The target is a DUF306 domain-containing protein from Rhodobacterales, possibly just one domain of it: MIRAAALTLLASIPACQADETVARYGAADRLWELQTLNGSALPGPTTLEFQPGGPVSGQAPCNSFSATNTVPYPWFQLSPILATRTACADLDAETAYLDALARMTQSEVREGTLFLRNDDGDEMVFTTSD

The starting binder is an antibody Fv: VH: EVQLVESGGGLIQPGGSLRLSCSASEFTLSDYAMTWVRQAPGKGLEWVSIIFPSGRTNYADSVKGRFSISRDDSRNTLYLQMNSLRAEDTAVYYCARHSRGEFGFRRITAMDIWGQGTMVTVSS VL: QSALTQPPSASGSPGQSVTISCTGTRSDVGNLNSVSWYQQHPGKAPKLIISEDSKRPSGVPARFSGSKSGNRASLTVSGLQTEDEADYYCSSFDGFLSRAVFGTGTKVTVL

Predicted structure:
């Protein structure tokens, strides 16, 4: 009688936890700061953060926001963005920032730089100060 | 040959409506950002409207709410619907194709193909 | 709507060089990203002569050159010829507003 004392560490790695998003490919656990939207700087805070498994959040010029991204790297697709409702002087810049994020379809992480792009030719360039 | 041909210009009274057409030859219109540009007599070039490959649009403030850009992919044709026309809308209207960039990614760049223009005159 | 600033006119004799400036503001455009230049003869559609700051499309003579530094772009026409008498416009794509922006235009006269 052979008792296998190996009760299944293998069962603790569920296949449904495969995070293939940009978070797993270098974006998680960093504060990304927007440098350019289509070559131009925006006023006010313009940040982006990723958590493993899909949560996305950040600070726009007037409001904080949240969304999810569950598509695999190098793709990118945010769920509808939820934001707080504070008005401030930079609301036009906030609208541009959040609208641009919402239409990005591709991602690339390269050392301390994150690129978001789409087939319309838009580009957002983020850096991290970590 | 790659070309754009505008049509639909003419004389119209203030408050009237007019639809311009721009037919594309030898390229797929929906693969490119497409723009309307106007030029009032004796004046410079003024950007009017853009449609991106995704179908997203944008407009100059002077025409927002009155003009509508669209395309028909099956006819390979761009349109500009102009409503509530004013005397200051009098111009030659050009359609133009934006090229895609050569450096790194497919950035929207210069307008490499232009039509000949169609004249719109808004007068009592 | 913002416009890029150009001198209203420039002139030169045949064989000379003419340089046209195109200036964006930091608050409107920031640094110019990708600048294009258009030539327009009277009664004709604009024609692209410089793209991506300094690239010449096929068929554009080598005497046309473009450059950019910061928020200023320049078009130079060297070896000026009588057919170069035309209006010249710079343009860039405003990444903040997702729209094209034209310069005010420069009339070049060949003396």
């Amino acid at each position: 009688m052979i008792r296998a004392a190996a009760l299944t560490l293998l069962a603790s790695i569920p296949a449904c936890q495969a995070d293939e998003t940009v978070a797993r490919y270098g974006a998680a656990d960093r504060l990304w700061e927007l440098q350019t939207l289509n070559g131009s700087a925006l006023p006010g805070p313009t940040t982006l953060e990723f958590q493993p498994g899909g949560p996305v959040s950040g600070q726009a010029p007037c409001n904080s926001f949240s969304a999810t991204n569950t598509v695999p790297y190098p793709w990118f697709q945010l769920s509808p963005i939820l934001a707080t409702r504070t008005a401030c002087a930079d609301l036009d810049a906030e609208t541009a920032y959040l609208d641009a994020l919402a239409r990005m379809t591709q991602s690339e992480v390269r050392e301390g730089t994150l690129f978001l792009r789409n087939d319309d030719g838009d580009e957002m360039v983020f850096t991290t100060s970590d | 040959e790659v070309q754009l041909v505008e049509s639909g210009g003419g004389l119209i009274q203030p408050g009237g409506s007019l639809r311009l057409s721009c037919s594309a030859s030898e390229f797929t219109l929906s693969d490119y950002a497409m723009t309307w540009v106007r030029q009032a007599p004796g004046k410079g070039l003024e950007w009017v409207s853009i449609i991106f490959p995704s179908g997203r649009t944008n407009y100059a403030d002077s025409v927002k709410g009155r003009f509508s850009i669209s395309r028909d992919d099956s006819r390979n044709t761009l349109y500009l619907q102009m409503n509530s026309l004013r005397a200051e809308d009098t111009a030659v209207y050009y359609c133009a194709r934006h090229s895609r960039g050569e450096f790194g990614f497919r950035r929207i760049t210069a307008m490499d193909i232009w039509g000949q223009g169609t004249m719109v005159t808004v007068s009592s | 709507q913002s416009a890029l600033t150009q001198p209203p006119s420039a002139s030169g004799s045949p064989g000379q060089s003419v340089t046209i400036s195109c200036t964006g503001t930091r608050s409107d455009v920031g640094n110019l990203n990708s600048v294009s230049w258009y030539q327009q003869h009277p009664g004709k559609a604009p024609k692209l002569i410089i793209s991506e700051d300094s690239k010449r499309p096929s068929g554009v003579p080598a005497r046309f050159s473009g450059s950019k530094s910061g928020n200023r772009a320049s078009l130079t026409v060297s070896g000026l010829q009588t057919e170069d008498e035309a209006d010249y416009y710079c343009s860039s794509f405003d990444g903040f507003l997702s729209r094209a922006v034209f310069g005010t235009g420069t009339k070049v006269t060949v003396l």

The site takes in an acidic stretch of the target, from Arg117 to Glu123, where Asp119 and Asp120 form a loop between strands. It also includes Arg103 on a helix and a mostly looped segment from Leu37 to Leu42. Binder residues carry H: or L: for the heavy or light chain and are numbered sequentially along each, while target residues have no prefix. All structures and outcomes here are predictions from a structural model, plausible but not checked by experiment.

The first candidate puts aspartate in place of H:Arg56, a CDR-H2 residue that forms salt bridges with Asp120 and Asp122 and packs against Arg103 despite their like charges. The result is a large predicted loss, and the model cannot place the binder with confidence. Reversing the charge would break both bridges and set a carboxylate against two others.

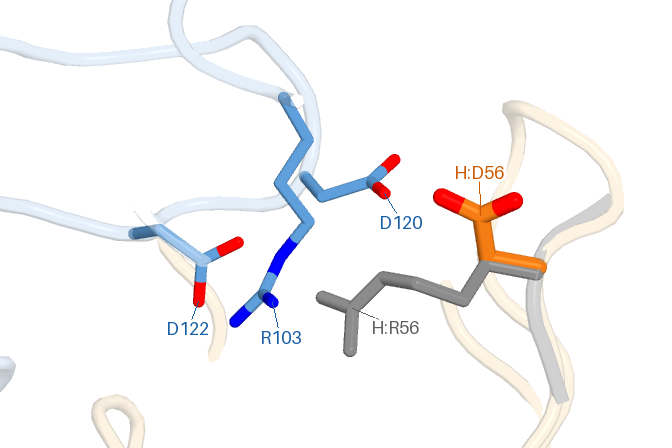
Aspartate (orange) in place of H:Arg56 (gray), laid onto the earlier pose, with the target's Arg103, Asp120 and Asp122 in blue. The close-ups each come from a single predicted structure, whose polar contacts are dashed; the text counts only contacts that most of the models share.

Next comes asparagine in place of L:Val29, whose backbone hydrogen-bonds to Ser40 from CDR-L1. This is predicted to be harmless, though no improvement, so the starting design remains the current lead. The asparagine only grazes Ala41 and Leu42, which suggests that the bond to Ser40 matters little.

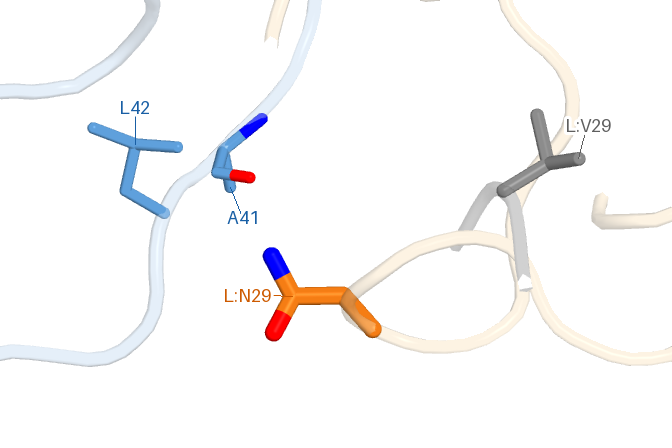
Asparagine in place of L:Val29 near Ala41 and Leu42, with the old binder laid onto the new pose.

One candidate combines arginine in place of H:Pro53, tryptophan in place of H:Phe105 and methionine in place of L:Phe96. The proline rests on Asp120, the CDR-H3 phenylalanine on Arg117 and Glu123, and the CDR-L3 phenylalanine on Leu42, Ala93 and Ala96. Together they give a predicted gain and become the current lead. H:Arg53 hydrogen-bonds to the backbone of Asp119, H:Trp105 extends the old packing to Gly121, and L:Met96 lies against Leu42, Asp92 and Ala93. A positive charge by the acidic loop and a broader ring both make sense, but the credit cannot be divided from this result.

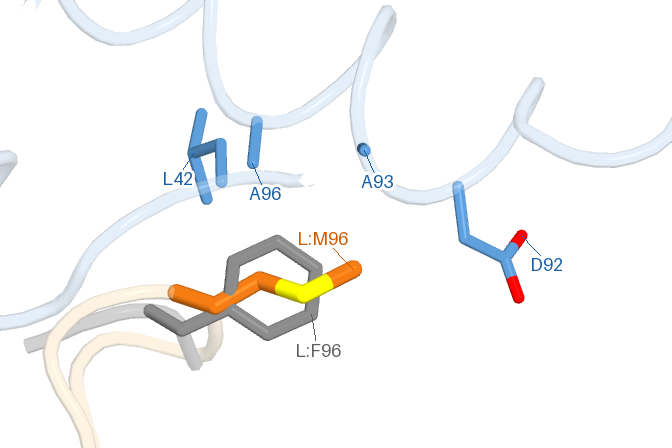
Methionine in place of L:Phe96, with Leu42, Asp92, Ala93 and Ala96.

On this background we have glutamine in place of H:Ile108, leucine in place of L:Val29 and serine in place of L:Gly95. The isoleucine packs on Asp120, the valine brushes Ser40, and the glycine lightly touches Leu37, Asn38 and Ser40. The combination is predicted to be very harmful. L:Ser95 packs on Asn38, but the other two new residues make no lasting contact, and H:Trp105 leaves Glu123. Weaker packing along the acidic stretch may be the cause, though no single mutation can be blamed.

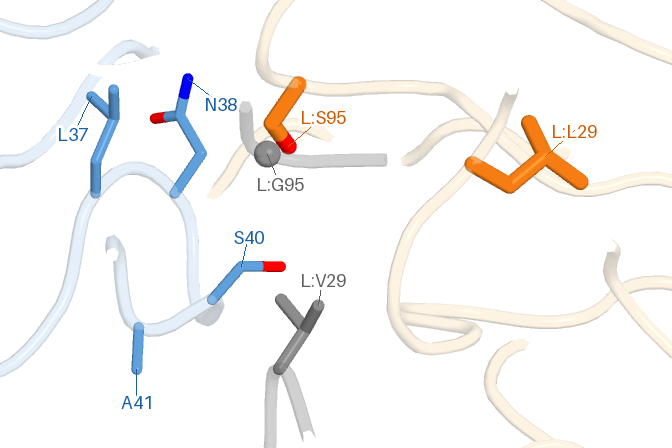
Serine in place of L:Gly95 and leucine in place of L:Val29, with Leu37, Asn38, Ser40 and Ala41.

Phenylalanine in place of H:Trp105 restores the original ring at a position that now covers Arg117, Gly121 and Glu123. The prediction is essentially unchanged, and the current lead keeps its tryptophan. The smaller ring packs only on Arg117, so either aromatic seems adequate here, and the earlier gain probably owes more to the other two mutations.

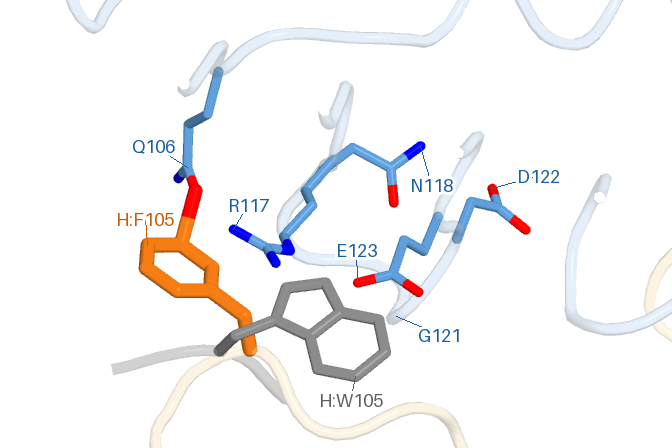
Phenylalanine in place of H:Trp105, with Arg117, Gly121 and Glu123 among the target residues drawn.

Threonine in place of L:Gly95 adds a side chain where there was only slight contact with Leu37, Asn38 and Ser40. A large predicted loss follows. The threonine packs on Asn38 and hydrogen-bonds to it through its own backbone, but the pose shifts: L:Asn33 loses its bond to the Asn38 backbone, and L:Met96 comes off Asp92. A side chain that branches so near the main chain may fit this spot poorly.

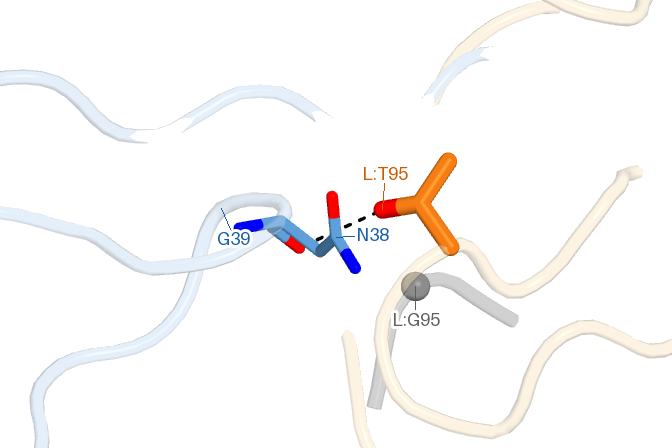
Threonine in place of L:Gly95 beside Asn38 and Gly39, with the old binder laid onto the new pose.

Lysine in place of H:Arg53 alters the residue that hydrogen-bonds to the Asp119 backbone. It is predicted to be neutral, and arginine stays. The lysine only skims Asp119 and Asp120, while L:Met96 picks up Ala96 and L:Asn33 loses its bond to Asn38. A positive charge near the loop may count for more than any particular hydrogen bond.

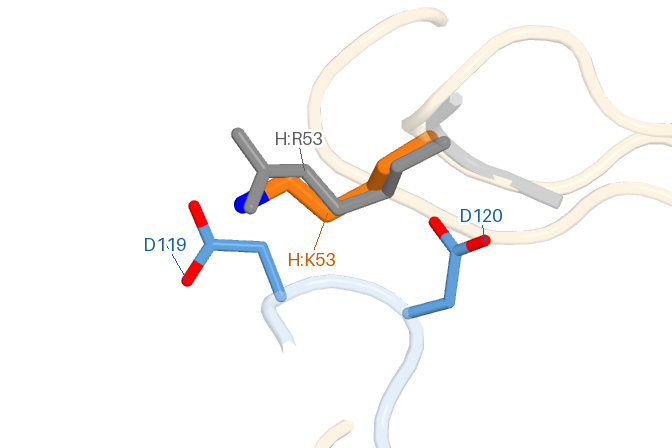
Lysine in place of H:Arg53, with Asp119 and Asp120.

The next candidate has phenylalanine in place of H:Arg56, the partner of Asp120, Asp122 and Arg103. The predicted loss is severe, with no reliable binding pose. A ring offers bulk and avoids the like charge with Arg103, but it cannot pair with aspartates. Taken with the aspartate mutation, this points to the salt bridges as the arginine's real contribution.

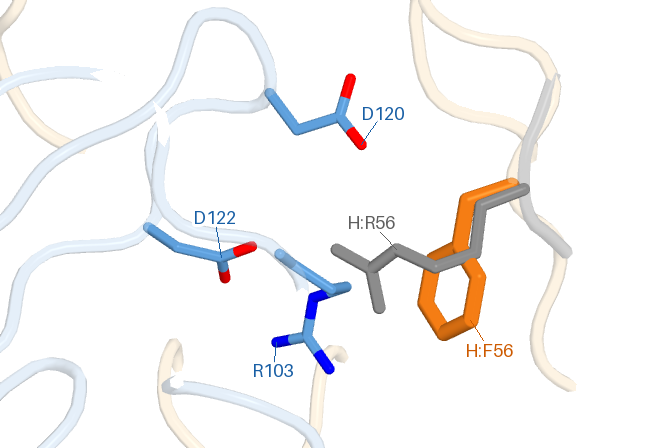
Phenylalanine in place of H:Arg56, laid onto the earlier pose, with Arg103, Asp120 and Asp122.

Nearby, proline goes in place of H:Phe52, which packs against Asp120. This is predicted to be highly harmful, and the model settles on no dependable pose. Proline removes the aromatic surface and constrains the backbone, so it may also distort the loop that presents H:Ser54 and H:Arg56.

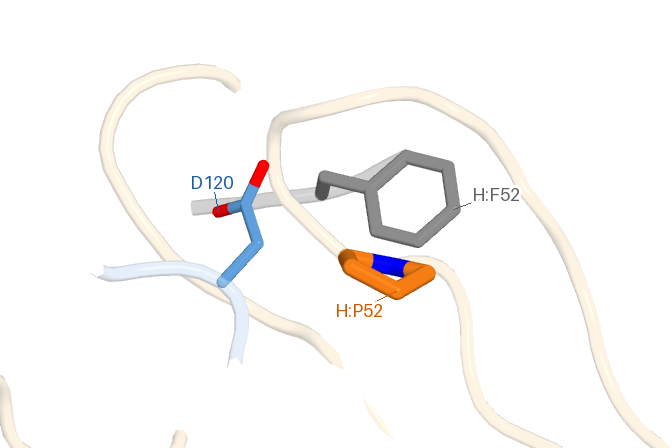
Proline in place of H:Phe52, with Asp120.

Serine in place of H:Arg106 shortens a CDR-H3 residue that makes only glancing contact with Asp119, Asp120 and Gly121. The mutation is predicted to be helpful and joins the current lead. The serine just grazes Gly121, but H:Trp105 now hydrogen-bonds to the Asn118 backbone and packs on Asp122. L:Met96 trades Asp92 and Ala93 for Leu37, and H:Arg53 loses its bond to the Asp119 backbone. Removing a long, poorly engaged side chain probably lets the neighbouring tryptophan settle in.

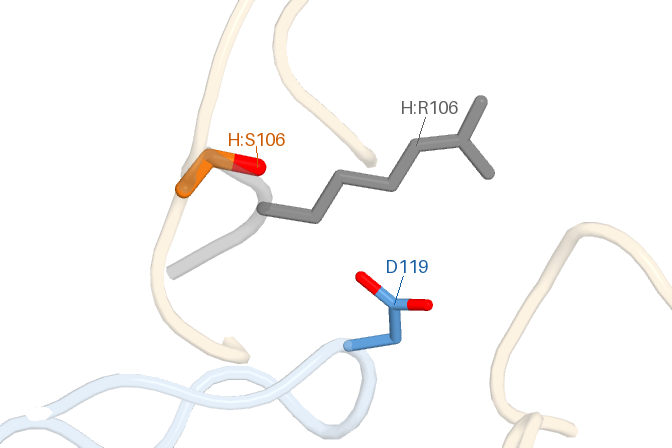
Serine in place of H:Arg106, with Asp119.

Then come threonine in place of H:Ser54, glycine in place of H:Arg107 and asparagine in place of L:Gly95. The serine hydrogen-bonds to Asp120 through both side chain and backbone. The arginine here lightly touches Asn38, Gly39, Gly121 and Glu123, and the glycine backbone bonds to Asn38. The set brings a large predicted loss and leaves the pose uncertain. Crowding at Asp120 or the removal of a positive charge could be responsible, but the three effects cannot be separated.

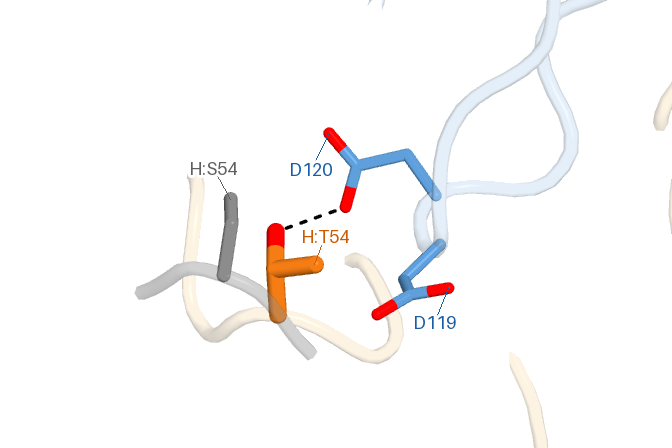
Threonine in place of H:Ser54, with Asp119 and Asp120.

Another candidate carries leucine in place of H:Phe52, threonine in place of H:Ser106 and valine in place of H:Ile108. The phenylalanine and isoleucine both pack on Asp120, and the serine grazes Gly121. These are predicted to be strongly harmful together. The leucine still packs on Asp120 and the threonine still grazes Gly121, while the valine hardly reaches Asp120. A looser fit around that aspartate is plausible, but such small contact changes do not account for the size of the loss.

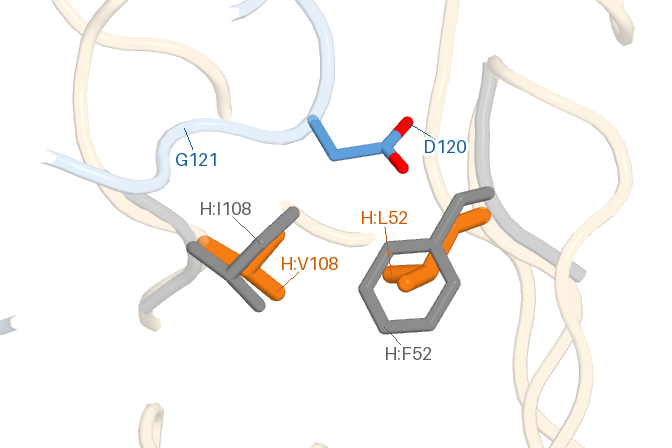
Valine in place of H:Ile108 and leucine in place of H:Phe52, with Asp120 and Gly121.

Lysine in place of L:Met96 changes a side chain now lying on Leu37 and Leu42. Here the predicted loss is large. The lysine leaves both leucines and packs on Ser40, probably because its charged tip is a poor match for a hydrophobic patch.

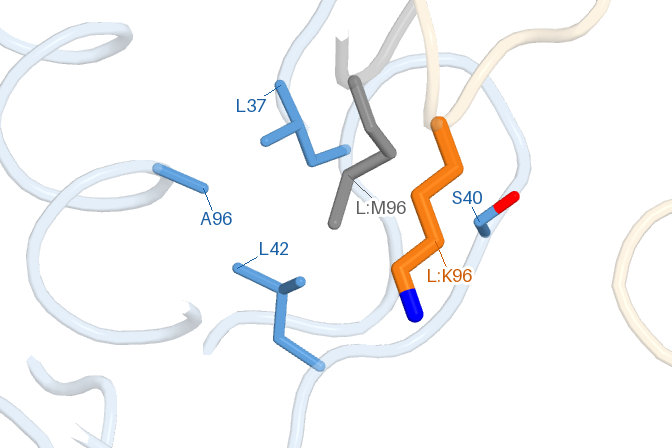
Lysine in place of L:Met96, with Leu37, Ser40, Leu42 and Ala96.

With glutamine in place of L:Gly95, we return to the residue whose backbone bonds to Asn38. This gives a predicted gain and is carried into the current lead. The glutamine packs on Asn38 and Gly121 and hydrogen-bonds to Asp122 and the Asp120 backbone, although L:Met96 loses Leu42. Its length seems to be what counts, carrying an amide across to the acidic stretch, where neither serine nor threonine made contact.

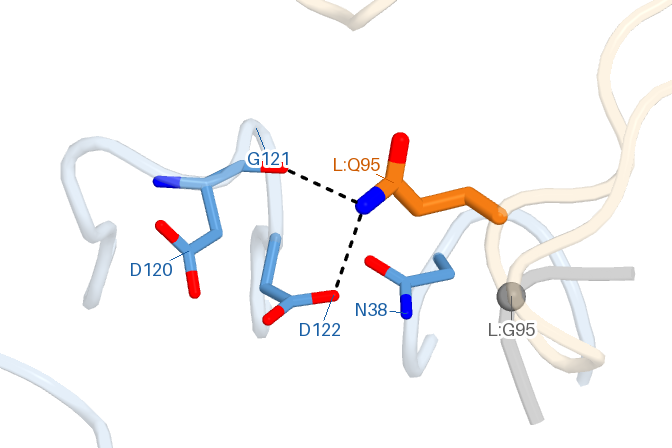
Glutamine in place of L:Gly95, with Asn38, Asp120, Gly121 and Asp122.

The following candidate has isoleucine in place of H:Ser54, glutamine in place of H:Arg56 and glycine in place of H:Arg107. The serine hydrogen-bonds to Asp120, H:Arg56 bridges Asp120 and Asp122, and H:Arg107 now forms a salt bridge with Glu123. The outcome is a heavy predicted loss, without a trustworthy pose. A hydroxyl and two positive charges leave the acidic surface at once, and the earlier results suggest that losing H:Arg56 could be enough by itself.

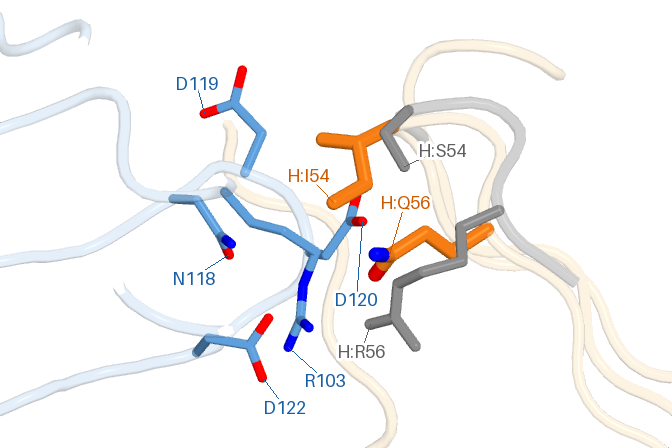
Glutamine in place of H:Arg56 and isoleucine in place of H:Ser54, laid onto the earlier pose, with Arg103, Asp119, Asp120 and Asp122.

Phenylalanine in place of H:Ile108 enlarges a residue that packs on Asp120. It is predicted to be very harmful. The ring still packs on Asp120, so the contacts offer no clear explanation, though the space may be shaped closely to isoleucine.

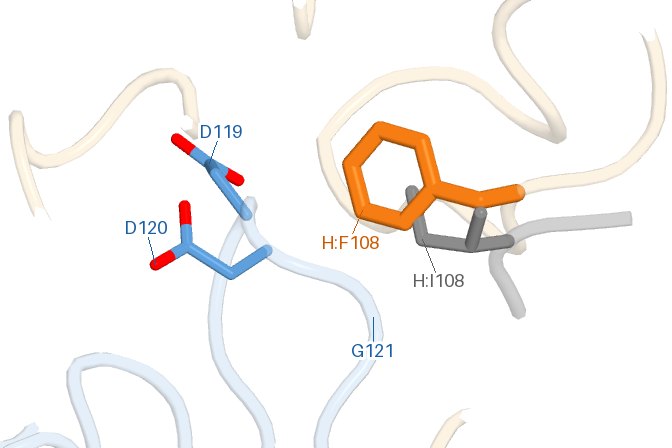
Phenylalanine in place of H:Ile108, with Asp119, Asp120 and Gly121.

Serine in place of H:Arg53 replaces a residue that by now packs on Asp119, forms a salt bridge with it and bonds through its backbone to Asp120. This is a predicted loss, though not a drastic one. The serine makes only faint contact with the two aspartates. Since lysine was tolerated in an earlier lead, the missing positive charge is the likely reason.

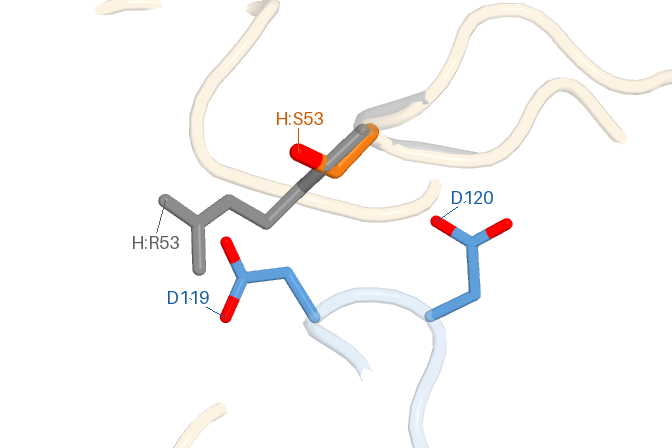
Serine in place of H:Arg53, with Asp119 and Asp120.

The best design is therefore the current lead, with H:Arg53, H:Trp105, H:Ser106, L:Gln95 and L:Met96 as its five mutations. It shows a large predicted gain over the start, and its interface is modelled with confidence.

Its sequence is: VH: EVQLVESGGGLIQPGGSLRLSCSASEFTLSDYAMTWVRQAPGKGLEWVSIIFRSGRTNYADSVKGRFSISRDDSRNTLYLQMNSLRAEDTAVYYCARHSRGEFGWSRITAMDIWGQGTMVTVSS VL: QSALTQPPSASGSPGQSVTISCTGTRSDVGNLNSVSWYQQHPGKAPKLIISEDSKRPSGVPARFSGSKSGNRASLTVSGLQTEDEADYYCSSFDQMLSRAVFGTGTKVTVL

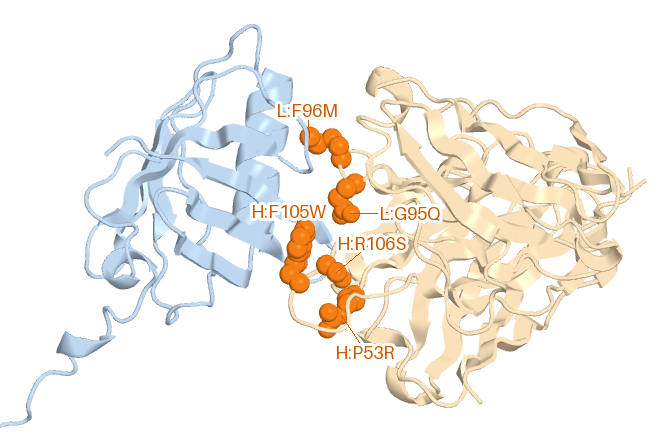
The whole final complex, with the target in pale blue, the binder in pale orange and the side chains that differ from the start as orange spheres.

The predictions favor a binder that surrounds Asp120 and meets the acidic stretch with positive charges and hydrogen bonds. That means arginine at H:56 for Asp120 and Asp122, and arginine or perhaps lysine at H:53 for Asp119. H:Phe52 and H:Ile108 supply close packing on Asp120. H:Ser54 bonds to that aspartate and H:Arg107 pairs with Glu123, and both look worth keeping, although they were only changed in combinations. The model also prefers an aromatic ring at H:105 over Arg117, a small serine beside it at H:106, glutamine at L:95 to reach Asp122, and a hydrophobic residue such as methionine at L:96 against Leu37. It argues against losing the charge at H:53 or H:56, and against proline at H:52, a ring at H:108, threonine at L:95 and lysine at L:96.